Designing an antibody against streptococcal ribosomal protein S16

The target is 30S ribosomal protein S16 from Streptococcus, and the sequence used may represent one domain of it. The binding site combines helical surface, an exposed loop and a few strand residues. The binder is an antibody Fv, made of a heavy-chain and a light-chain variable domain.

Target sequence: MIKLKYLDSYKIERSLAFDNFDEFLLALSGCLTIPDNLKVVSLTYNGKEIPYDGVIGDLYRGMSGLDLAPYQD

Starting antibody: VH: EVQLVESGGGLVQPGGSLRLSCATSGYDDYILNIHWVRQAPGKGLEWVASIIILNSKTNYNQRFKGRFTISLDKSKRTAYLQMNSLRAEDTAVYYCASERSGVFKYWGQGTLVTVSS VL: DIQMTQSPSSLSASVGDRVTITCRASQSIIKNGYDVLHWYQQKPGKAPKVLISYADILESGVPSRFSGSGSGTDFTLTISSLQPEDFATYYCQHGKSPPTTFGQGTKVEIK

Structure prediction before any mutation:
Amino acid sequence: MIKLKYLDSYKIERSLAFDNFDEFLLALSGCLTIPDNLKVVSLTYNGKEIPYDGVIGDLYRGMSGLDLAPYQD
Amino acid sequence: EVQLVESGGGLVQPGGSLRLSCATSGYDDYILNIHWVRQAPGKGLEWVASIIILNSKTNYNQRFKGRFTISLDKSKRTAYLQMNSLRAEDTAVYYCASERSGVFKYWGQGTLVTVSS
Amino acid sequence: DIQMTQSPSSLSASVGDRVTITCRASQSIIKNGYDVLHWYQQKPGKAPKVLISYADILESGVPSRFSGSGSGTDFTLTISSLQPEDFATYYCQHGKSPPTTFGQGTKVEIK
Repeated sequence: MIKLKYLDSYKIERSLAFDNFDEFLLALSGCLTIPDNLKVVSLTYNGKEIPYDGVIGDLYRGMSGLDLAPYQD
Repeated sequence: EVQLVESGGGLVQPGGSLRLSCATSGYDDYILNIHWVRQAPGKGLEWVASIIILNSKTNYNQRFKGRFTISLDKSKRTAYLQMNSLRAEDTAVYYCASERSGVFKYWGQGTLVTVSS
Repeated sequence: DIQMTQSPSSLSASVGDRVTITCRASQSIIKNGYDVLHWYQQKPGKAPKVLISYADILESGVPSRFSGSGSGTDFTLTISSLQPEDFATYYCQHGKSPPTTFGQGTKVEIK
């Protein structure tokens, strides 16, 4: 379970969830269809925080090479 | 810097075939979706097809009814548009474009396809 | 399929004029709370260049005289003071879902 929290254009926290990491990467490739400049608040994989400081538009680059071993249990 | 370069355009007779190439470079593995968009002389933009790099899933404009096929060679970082059974109305500049979050952010300069007898 | 209709098809204007171009979608193009409507500029012999994303977000490097507005199905691109380099064709496009479509274009010419 991946959970992505971001601030929308009105500074309200929004949350999206994905069943697995492949589904998450696929969504980042175009299925989100939200502005690239929205600030990411938090990202968790199976309840464990994945460090990320940035915007939606840079997520794929930050995540595509991520070592998943620390987050899988 | 992200770059897309089309090639393979040219003159072809009606009923003929061409394969267009879209070579991509200058990115840190974040070109996620490749699209073909065409523009007939003096006309507007028309979306043709797309491919998601991650899983190679394709979408097509039904107007072309299976005559055009988009494909991807990940090792060459190149997308292709196979065009078959070409007609005079397929004469256009064909652009490849990189899409992120629904937006066509990077475009090639286009390759001209002319279909005439 | 979602059809995009622009108005006008062409216009003539002078440097310094305020220019307004409209775009209508045949159905709502909202997804995840955002209007997935983008504006492109195309000069002769060149590829299109994105100006505005998500109806009203100015893309990096685009002059502030460009702005977008609207919601749901009705959208507007405004150039507040037309410059010589703004004479081009402008397209709206929805990115909600395949098939993605463009408006027919609006040609802005010097008067």

Residues are numbered sequentially along each chain, without an antibody numbering scheme. On the target, the main loop runs from Gly30 to Leu38. Helices supply Leu25, Leu26, Leu28 and Ser29, along with Ile56, Gly57, Asp58, Tyr60 and Arg61, while Asp8, Ser9 and Leu16 complete the site.

All structures and binding changes described here are computational predictions, not experimental observations. Each design adds one mutation to the baseline, the best design so far, and is compared with it.

Heavy-chain Ser101, in CDR-H3, only grazes target Gly30, Thr33, Ile34 and Asp36. Does the S101T design show enhanced predicted affinity over the starting baseline?

Result: Yes, enhanced. Thr101 hydrogen-bonds to the backbone of target Ile34 and rests against Asp36. Threonine keeps serine's hydroxyl and adds a methyl group, which probably fills some space and steadies the side chain against the loop. S101T joins the baseline.

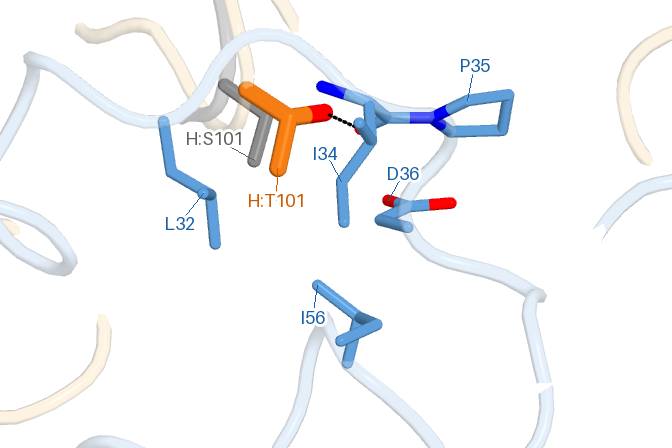
Heavy-chain S101T, with the old side chain in gray, the new one in orange, and target Leu32, Ile34, Pro35, Asp36 and Ile56 in blue. In every panel, a dashed line is a polar contact in that particular model; only those that persist from model to model count as bonds in the text.

Light-chain Tyr54, in CDR-L2, lies against target Thr33, Ile34 and Pro35 and hydrogen-bonds to the Ile34 backbone. Is the Y54P design predicted to bind more tightly than the baseline?

Result: No, far less tightly. No reliable bound structure emerges. Proline has neither tyrosine's broad ring nor its hydroxyl, so it probably cannot hold the target loop in the same way, and it may also distort CDR-L2. Tyr54 stays.

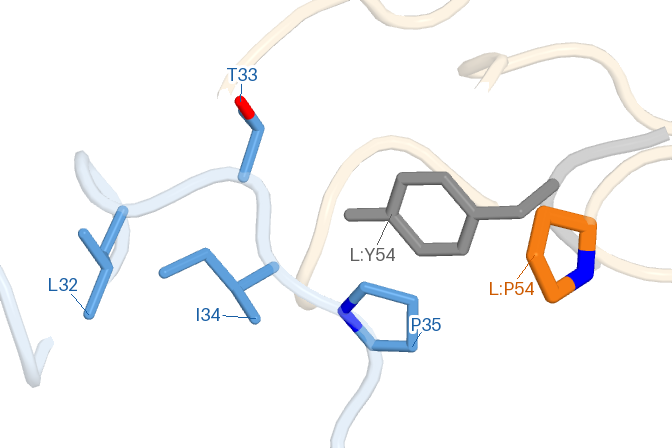
Light-chain Y54P beside target Leu32, Thr33, Ile34 and Pro35.

Light-chain Tyr34, in CDR-L1, hydrogen-bonds to the backbone of target Ser9 and packs against Ile34, Pro35 and Leu38. Is the Y34K design predicted to be worse at binding than the baseline?

Result: Yes, much worse. The complex cannot be modelled with confidence. A flexible, charged lysine is likely a poor substitute for an aromatic ring on this hydrophobic patch, and the mutation is dropped.

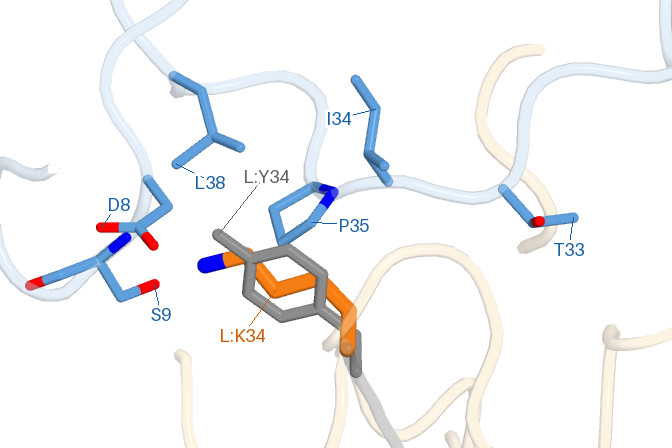
Light-chain Y34K, overlaid on the baseline's pose, with target Asp8, Ser9, Thr33, Ile34, Pro35 and Leu38.

Heavy-chain Lys105, in CDR-H3, forms a salt bridge with target Asp36. Which label fits the predicted effect of K105Y: beneficial, detrimental or neutral?

Result: Detrimental, strongly so. The design has no dependable placement on the target. Tyrosine removes a positive charge opposite the aspartate, which may matter in this baseline, but without a trustworthy structure the cause is uncertain. Lys105 is retained.

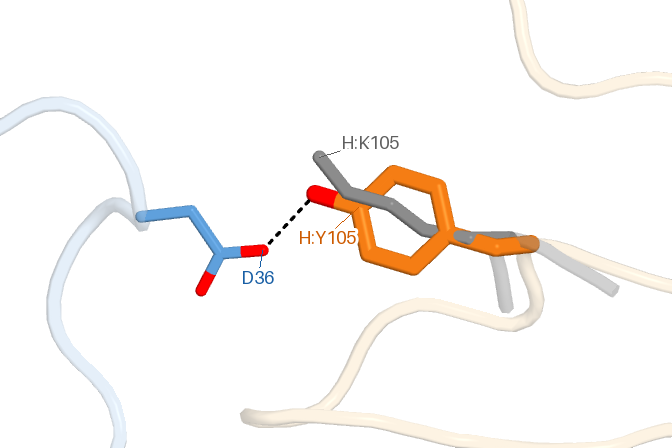
Heavy-chain K105Y near target Asp36.

Heavy-chain Ile52, in CDR-H2, sits against Leu26 on a target helix. Does the I52Q design show enhanced predicted affinity over the baseline?

Result: No, greatly diminished. No convincing complex is obtained. Isoleucine against leucine is a good hydrophobic match, whereas glutamine's amide would probably give up water there without finding a polar partner. The baseline is unchanged.

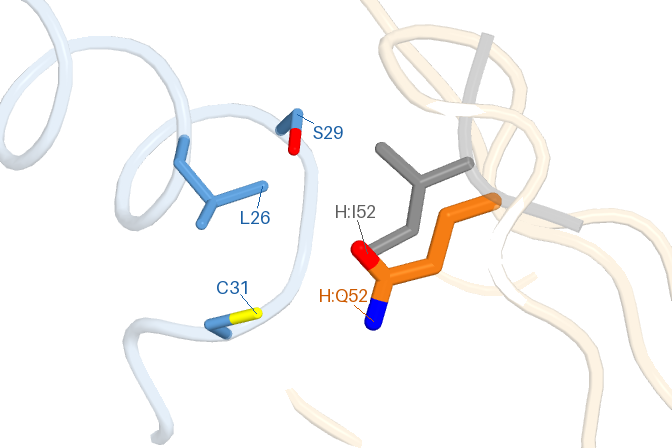
Heavy-chain I52Q with target Leu26, Ser29 and Cys31.

Heavy-chain Thr101, in CDR-H3, hydrogen-bonds to the backbone of target Ile34 and touches Asp36. Is the T101I design predicted to bind more tightly than the baseline?

Result: No, far less tightly. Its position on the target is left unresolved. Isoleucine branches as threonine does, but it is larger and lacks the hydroxyl that serine and threonine share. The position seems to suit a small polar side chain, so Thr101 stays.

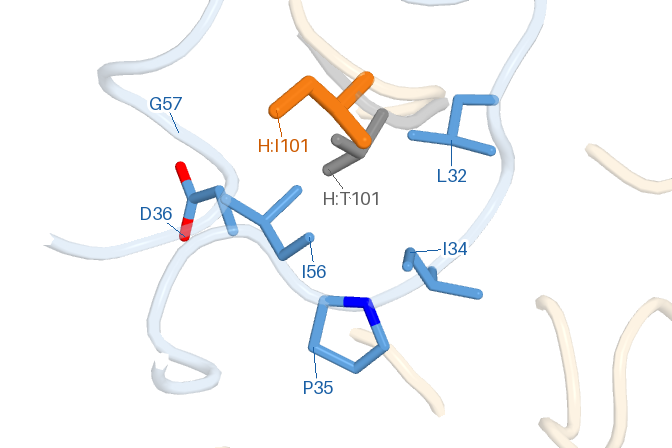
Heavy-chain T101I among target Leu32, Ile34, Pro35, Asp36, Ile56 and Gly57.

Light-chain Tyr34 links the backbone of target Ser9 to the patch formed by Ile34, Pro35 and Leu38. Is the Y34P design predicted to be worse at binding than the baseline?

Result: Yes, much worse. The bound arrangement is again uncertain. Proline is nonpolar, but it is probably too short to cover the patch, offers no side-chain hydrogen bond and may reshape CDR-L1. It is not adopted.

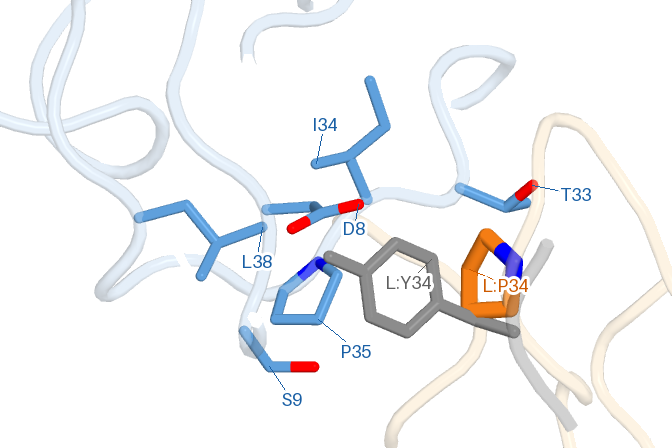
Light-chain Y34P with target Asp8, Ser9, Thr33, Ile34, Pro35 and Leu38.

Heavy-chain Asp29, in CDR-H1, lies against target Tyr60 and Arg61. Is D29W predicted to be beneficial, detrimental or neutral?

Result: Detrimental, by a wide margin. No credible binding geometry is found. Tryptophan can stack on tyrosine or arginine in principle, but here it may be too bulky, and it removes a negative charge near Arg61. Asp29 remains.

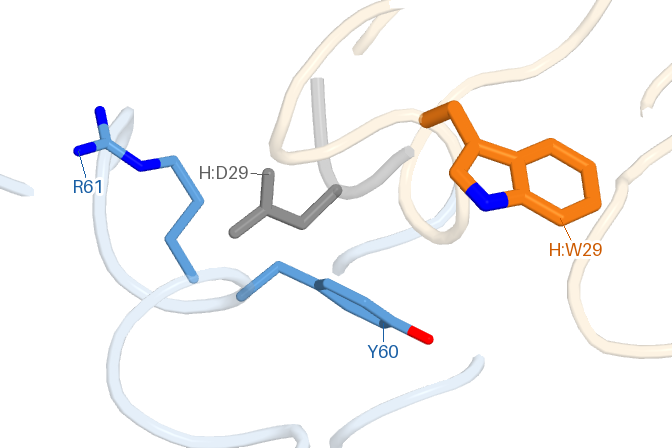
Heavy-chain D29W, overlaid on the baseline's pose, with target Tyr60 and Arg61.

Light-chain Tyr34 still covers target Ile34, Pro35 and Leu38 while bonding to the Ser9 backbone. Does the Y34N design show enhanced predicted affinity over the baseline?

Result: No, diminished. Asn34 hydrogen-bonds to target Ser9 and touches Pro35, but no longer reaches Ile34 or Leu38. The backbone of light-chain Asn32 gains a hydrogen bond to target Tyr6, while heavy-chain Thr101 loses its hold on Ile34 and Asp36. Polar contacts apparently do not make up for the missing ring, and tyrosine is kept.

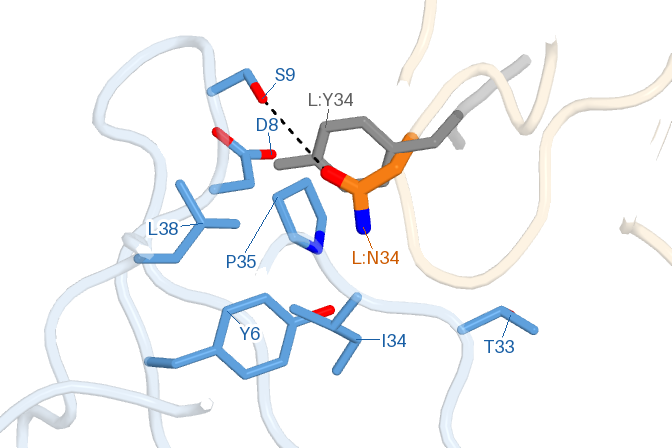
Light-chain Y34N with target Tyr6, Asp8, Ser9, Thr33, Ile34, Pro35 and Leu38.

Light-chain Lys31, in CDR-L1, rests on target Thr33. Is the K31A design predicted to bind more tightly than the baseline?

Result: Yes, more tightly. Ala31 only brushes Thr33, but neighboring light-chain Asn32 gains a hydrogen bond to that residue's backbone. The lysine had no salt bridge to the target, and removing its long, charged side chain may let CDR-L1 settle more comfortably. K31A joins S101T in the baseline.

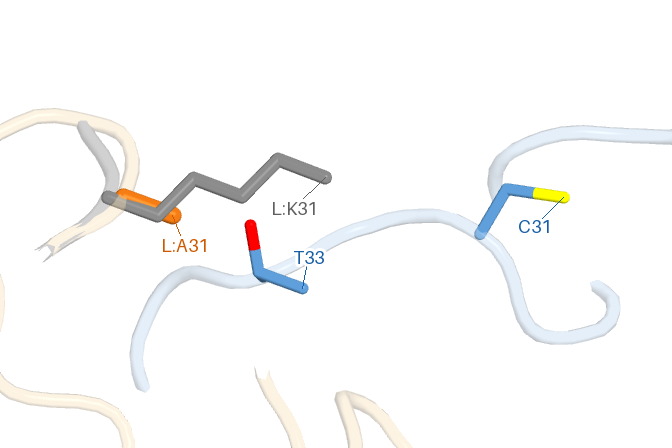
Light-chain K31A beside target Cys31 and Thr33.

Heavy-chain Gly102, in CDR-H3, makes only glancing contact with target Leu32. Is the G102S design predicted to be worse at binding than the baseline?

Result: No, it is better. Ser102 has just as little contact with Leu32, and light-chain Asn32 loses its hydrogen bond to the target Thr33 backbone, so the contacts do not explain the gain. One possibility is that replacing flexible glycine steadies CDR-H3. G102S is carried forward with S101T and K31A.

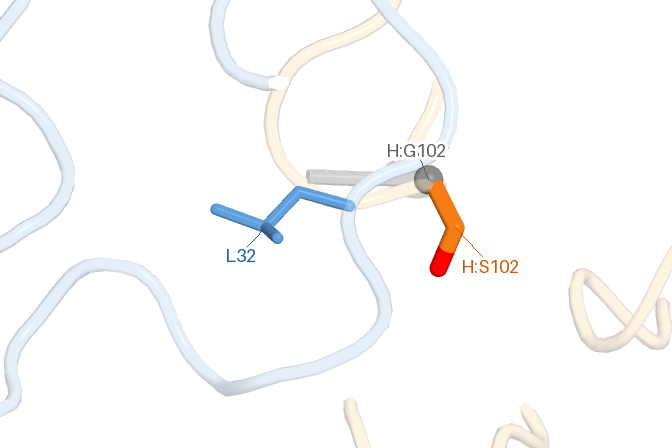
Heavy-chain G102S near target Leu32.

In this baseline, light-chain Tyr54 hydrogen-bonds to the backbones of target Leu32 and Ile34 and lies against Thr33, Ile34 and Pro35. Which label fits the predicted effect of Y54F: beneficial, detrimental or neutral?

Result: Detrimental, strongly so. Phe54 keeps the packing but loses the hydrogen bonding. The heavy chain also shifts: its Leu32 leaves target Ser29 and Tyr60, its Arg100 stops packing against Gly57, and its Ile31 meets Tyr60. Since phenylalanine lacks only the hydroxyl, that group probably anchors the target loop and helps position the wider interface. Tyr54 stays.

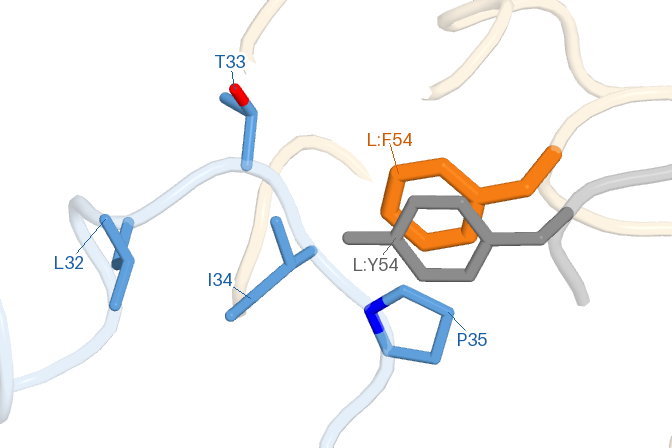
Light-chain Y54F beside target Leu32, Thr33, Ile34 and Pro35.

Heavy-chain Lys105 still forms its salt bridge with target Asp36, in a baseline that now includes light-chain K31A and heavy-chain G102S. Does the K105Y design show enhanced predicted affinity over this baseline?

Result: No, comparable. Tyr105 packs against Asp36 in place of the salt bridge. Elsewhere in the heavy chain, Asp29 gains a hydrogen bond to target Ser64, and Arg100 and Thr101 gain packing against Asp36 and Pro35, respectively. The same mutation was strongly detrimental earlier, so the need for lysine seems to depend on its surroundings, although neither intervening mutation can be singled out. Lys105 is retained.

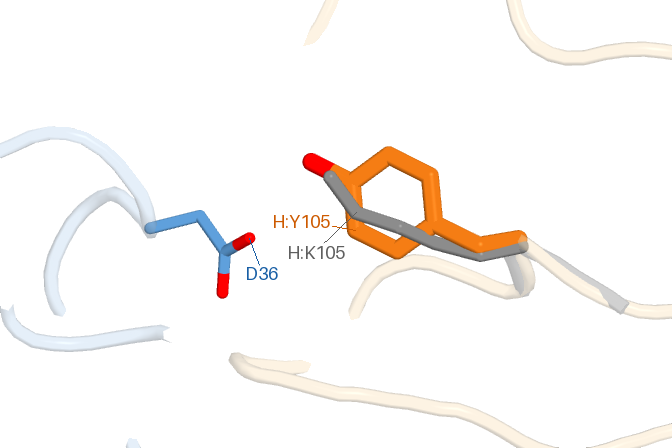
Heavy-chain K105Y, made in the updated baseline, near target Asp36.

Heavy-chain Glu99, in CDR-H3, touches target Gly30 and hydrogen-bonds to the Cys31 backbone. Is the E99N design predicted to bind more tightly than the baseline?

Result: No, about as tightly. The shorter Asn99 makes no lasting contact with the target, and light-chain Ala31 no longer packs against Thr33. Meanwhile, heavy-chain Arg100 gains packing against target Asp36, and Thr101 recovers a hydrogen bond to the Ile34 backbone that the baseline has lost. These changes may roughly cancel. Glu99 remains.

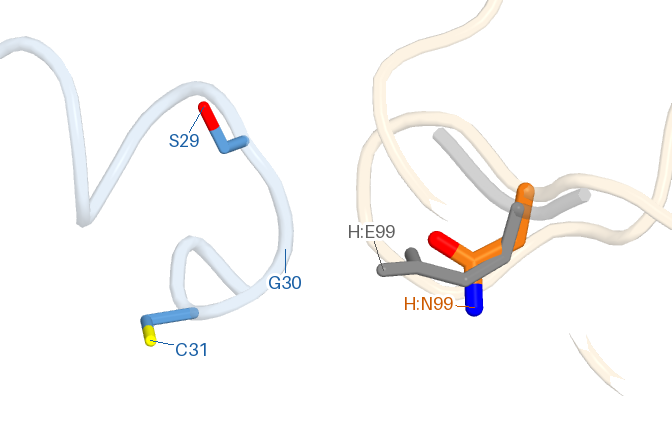
Heavy-chain E99N with target Ser29, Gly30 and Cys31.

Light-chain Tyr34 now hydrogen-bonds to both the backbone and side chain of target Ser9, while covering Ile34, Pro35 and Leu38. Is the Y34D design predicted to be worse at binding than the baseline?

Result: Yes, much worse. Asp34 keeps a hydrogen bond to Ser9 and contact with Pro35, but gives up Ile34 and Leu38. Heavy-chain Leu32 loses target Ser29 and Tyr60, and heavy-chain Asn33 loses its bond to the Ser29 backbone. Heavy-chain Ile31, Ile52 and Arg100 gain packing against target Ser29, Cys31 and Gly30, respectively. Like asparagine, aspartate seems too small for the patch, and its charge may be unwelcome near target Asp8. The mutation is dropped.

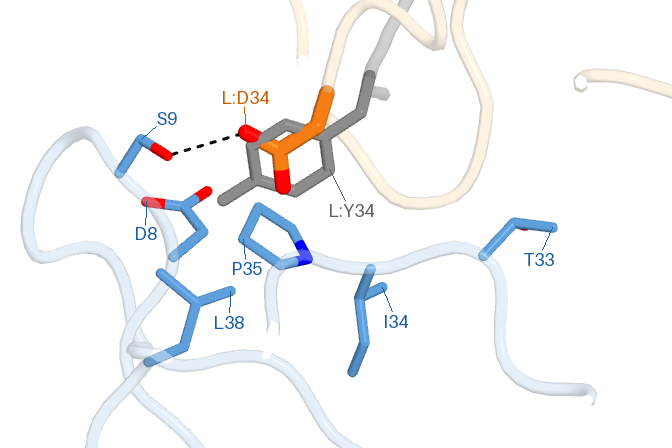
Light-chain Y34D with target Asp8, Ser9, Thr33, Ile34, Pro35 and Leu38.

The best design overall carries heavy-chain S101T and G102S and light-chain K31A. It is predicted to bind far better than the starting antibody, with moderate confidence in the modelled interface.

Final antibody: VH: EVQLVESGGGLVQPGGSLRLSCATSGYDDYILNIHWVRQAPGKGLEWVASIIILNSKTNYNQRFKGRFTISLDKSKRTAYLQMNSLRAEDTAVYYCASERTSVFKYWGQGTLVTVSS VL: DIQMTQSPSSLSASVGDRVTITCRASQSIIANGYDVLHWYQQKPGKAPKVLISYADILESGVPSRFSGSGSGTDFTLTISSLQPEDFATYYCQHGKSPPTTFGQGTKVEIK

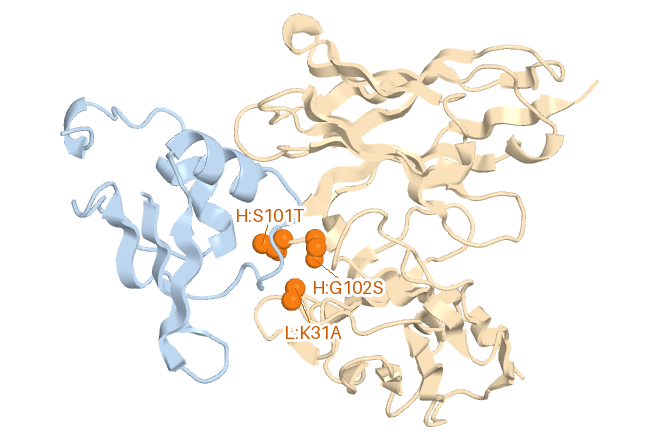
The whole final complex, with the target in pale blue, the antibody in pale orange and the side chains that differ from the start as orange spheres.

For this target, the predictions favor tyrosines at light-chain positions 34 and 54, gripping the loop around target Ile34 and Pro35. Position 34 appears to need a ring that covers the hydrophobic patch while reaching target Ser9, since lysine, proline, asparagine and aspartate all fall short. Position 54 appears to need the hydroxyl that meets the loop's backbone, since even phenylalanine fares poorly.

On the helical side, the predictions favor hydrophobic isoleucine over glutamine at heavy-chain 52, facing target Leu26, and aspartate over bulky tryptophan at heavy-chain 29, beside Arg61. Heavy-chain Tyr30, Leu32, Asn33 and Leu54 also contact these helices, and heavy-chain Arg100 links target Gly57 and Asp36, but none of these antibody residues is tested by mutation.

Close to the target loop, the predictions favor small side chains: alanine at light-chain 31, serine at heavy-chain 102 and threonine at heavy-chain 101, which in the final model packs against target Leu32 and Asp36. Heavy-chain 99 tolerates asparagine, and lysine is the safer choice at heavy-chain 105 because tyrosine matches it in only one of the backgrounds tried. The changes to avoid are those that remove either light-chain tyrosine, put a polar amide against the target's leucine, or bring hydrophobic bulk to heavy-chain 29 or 101.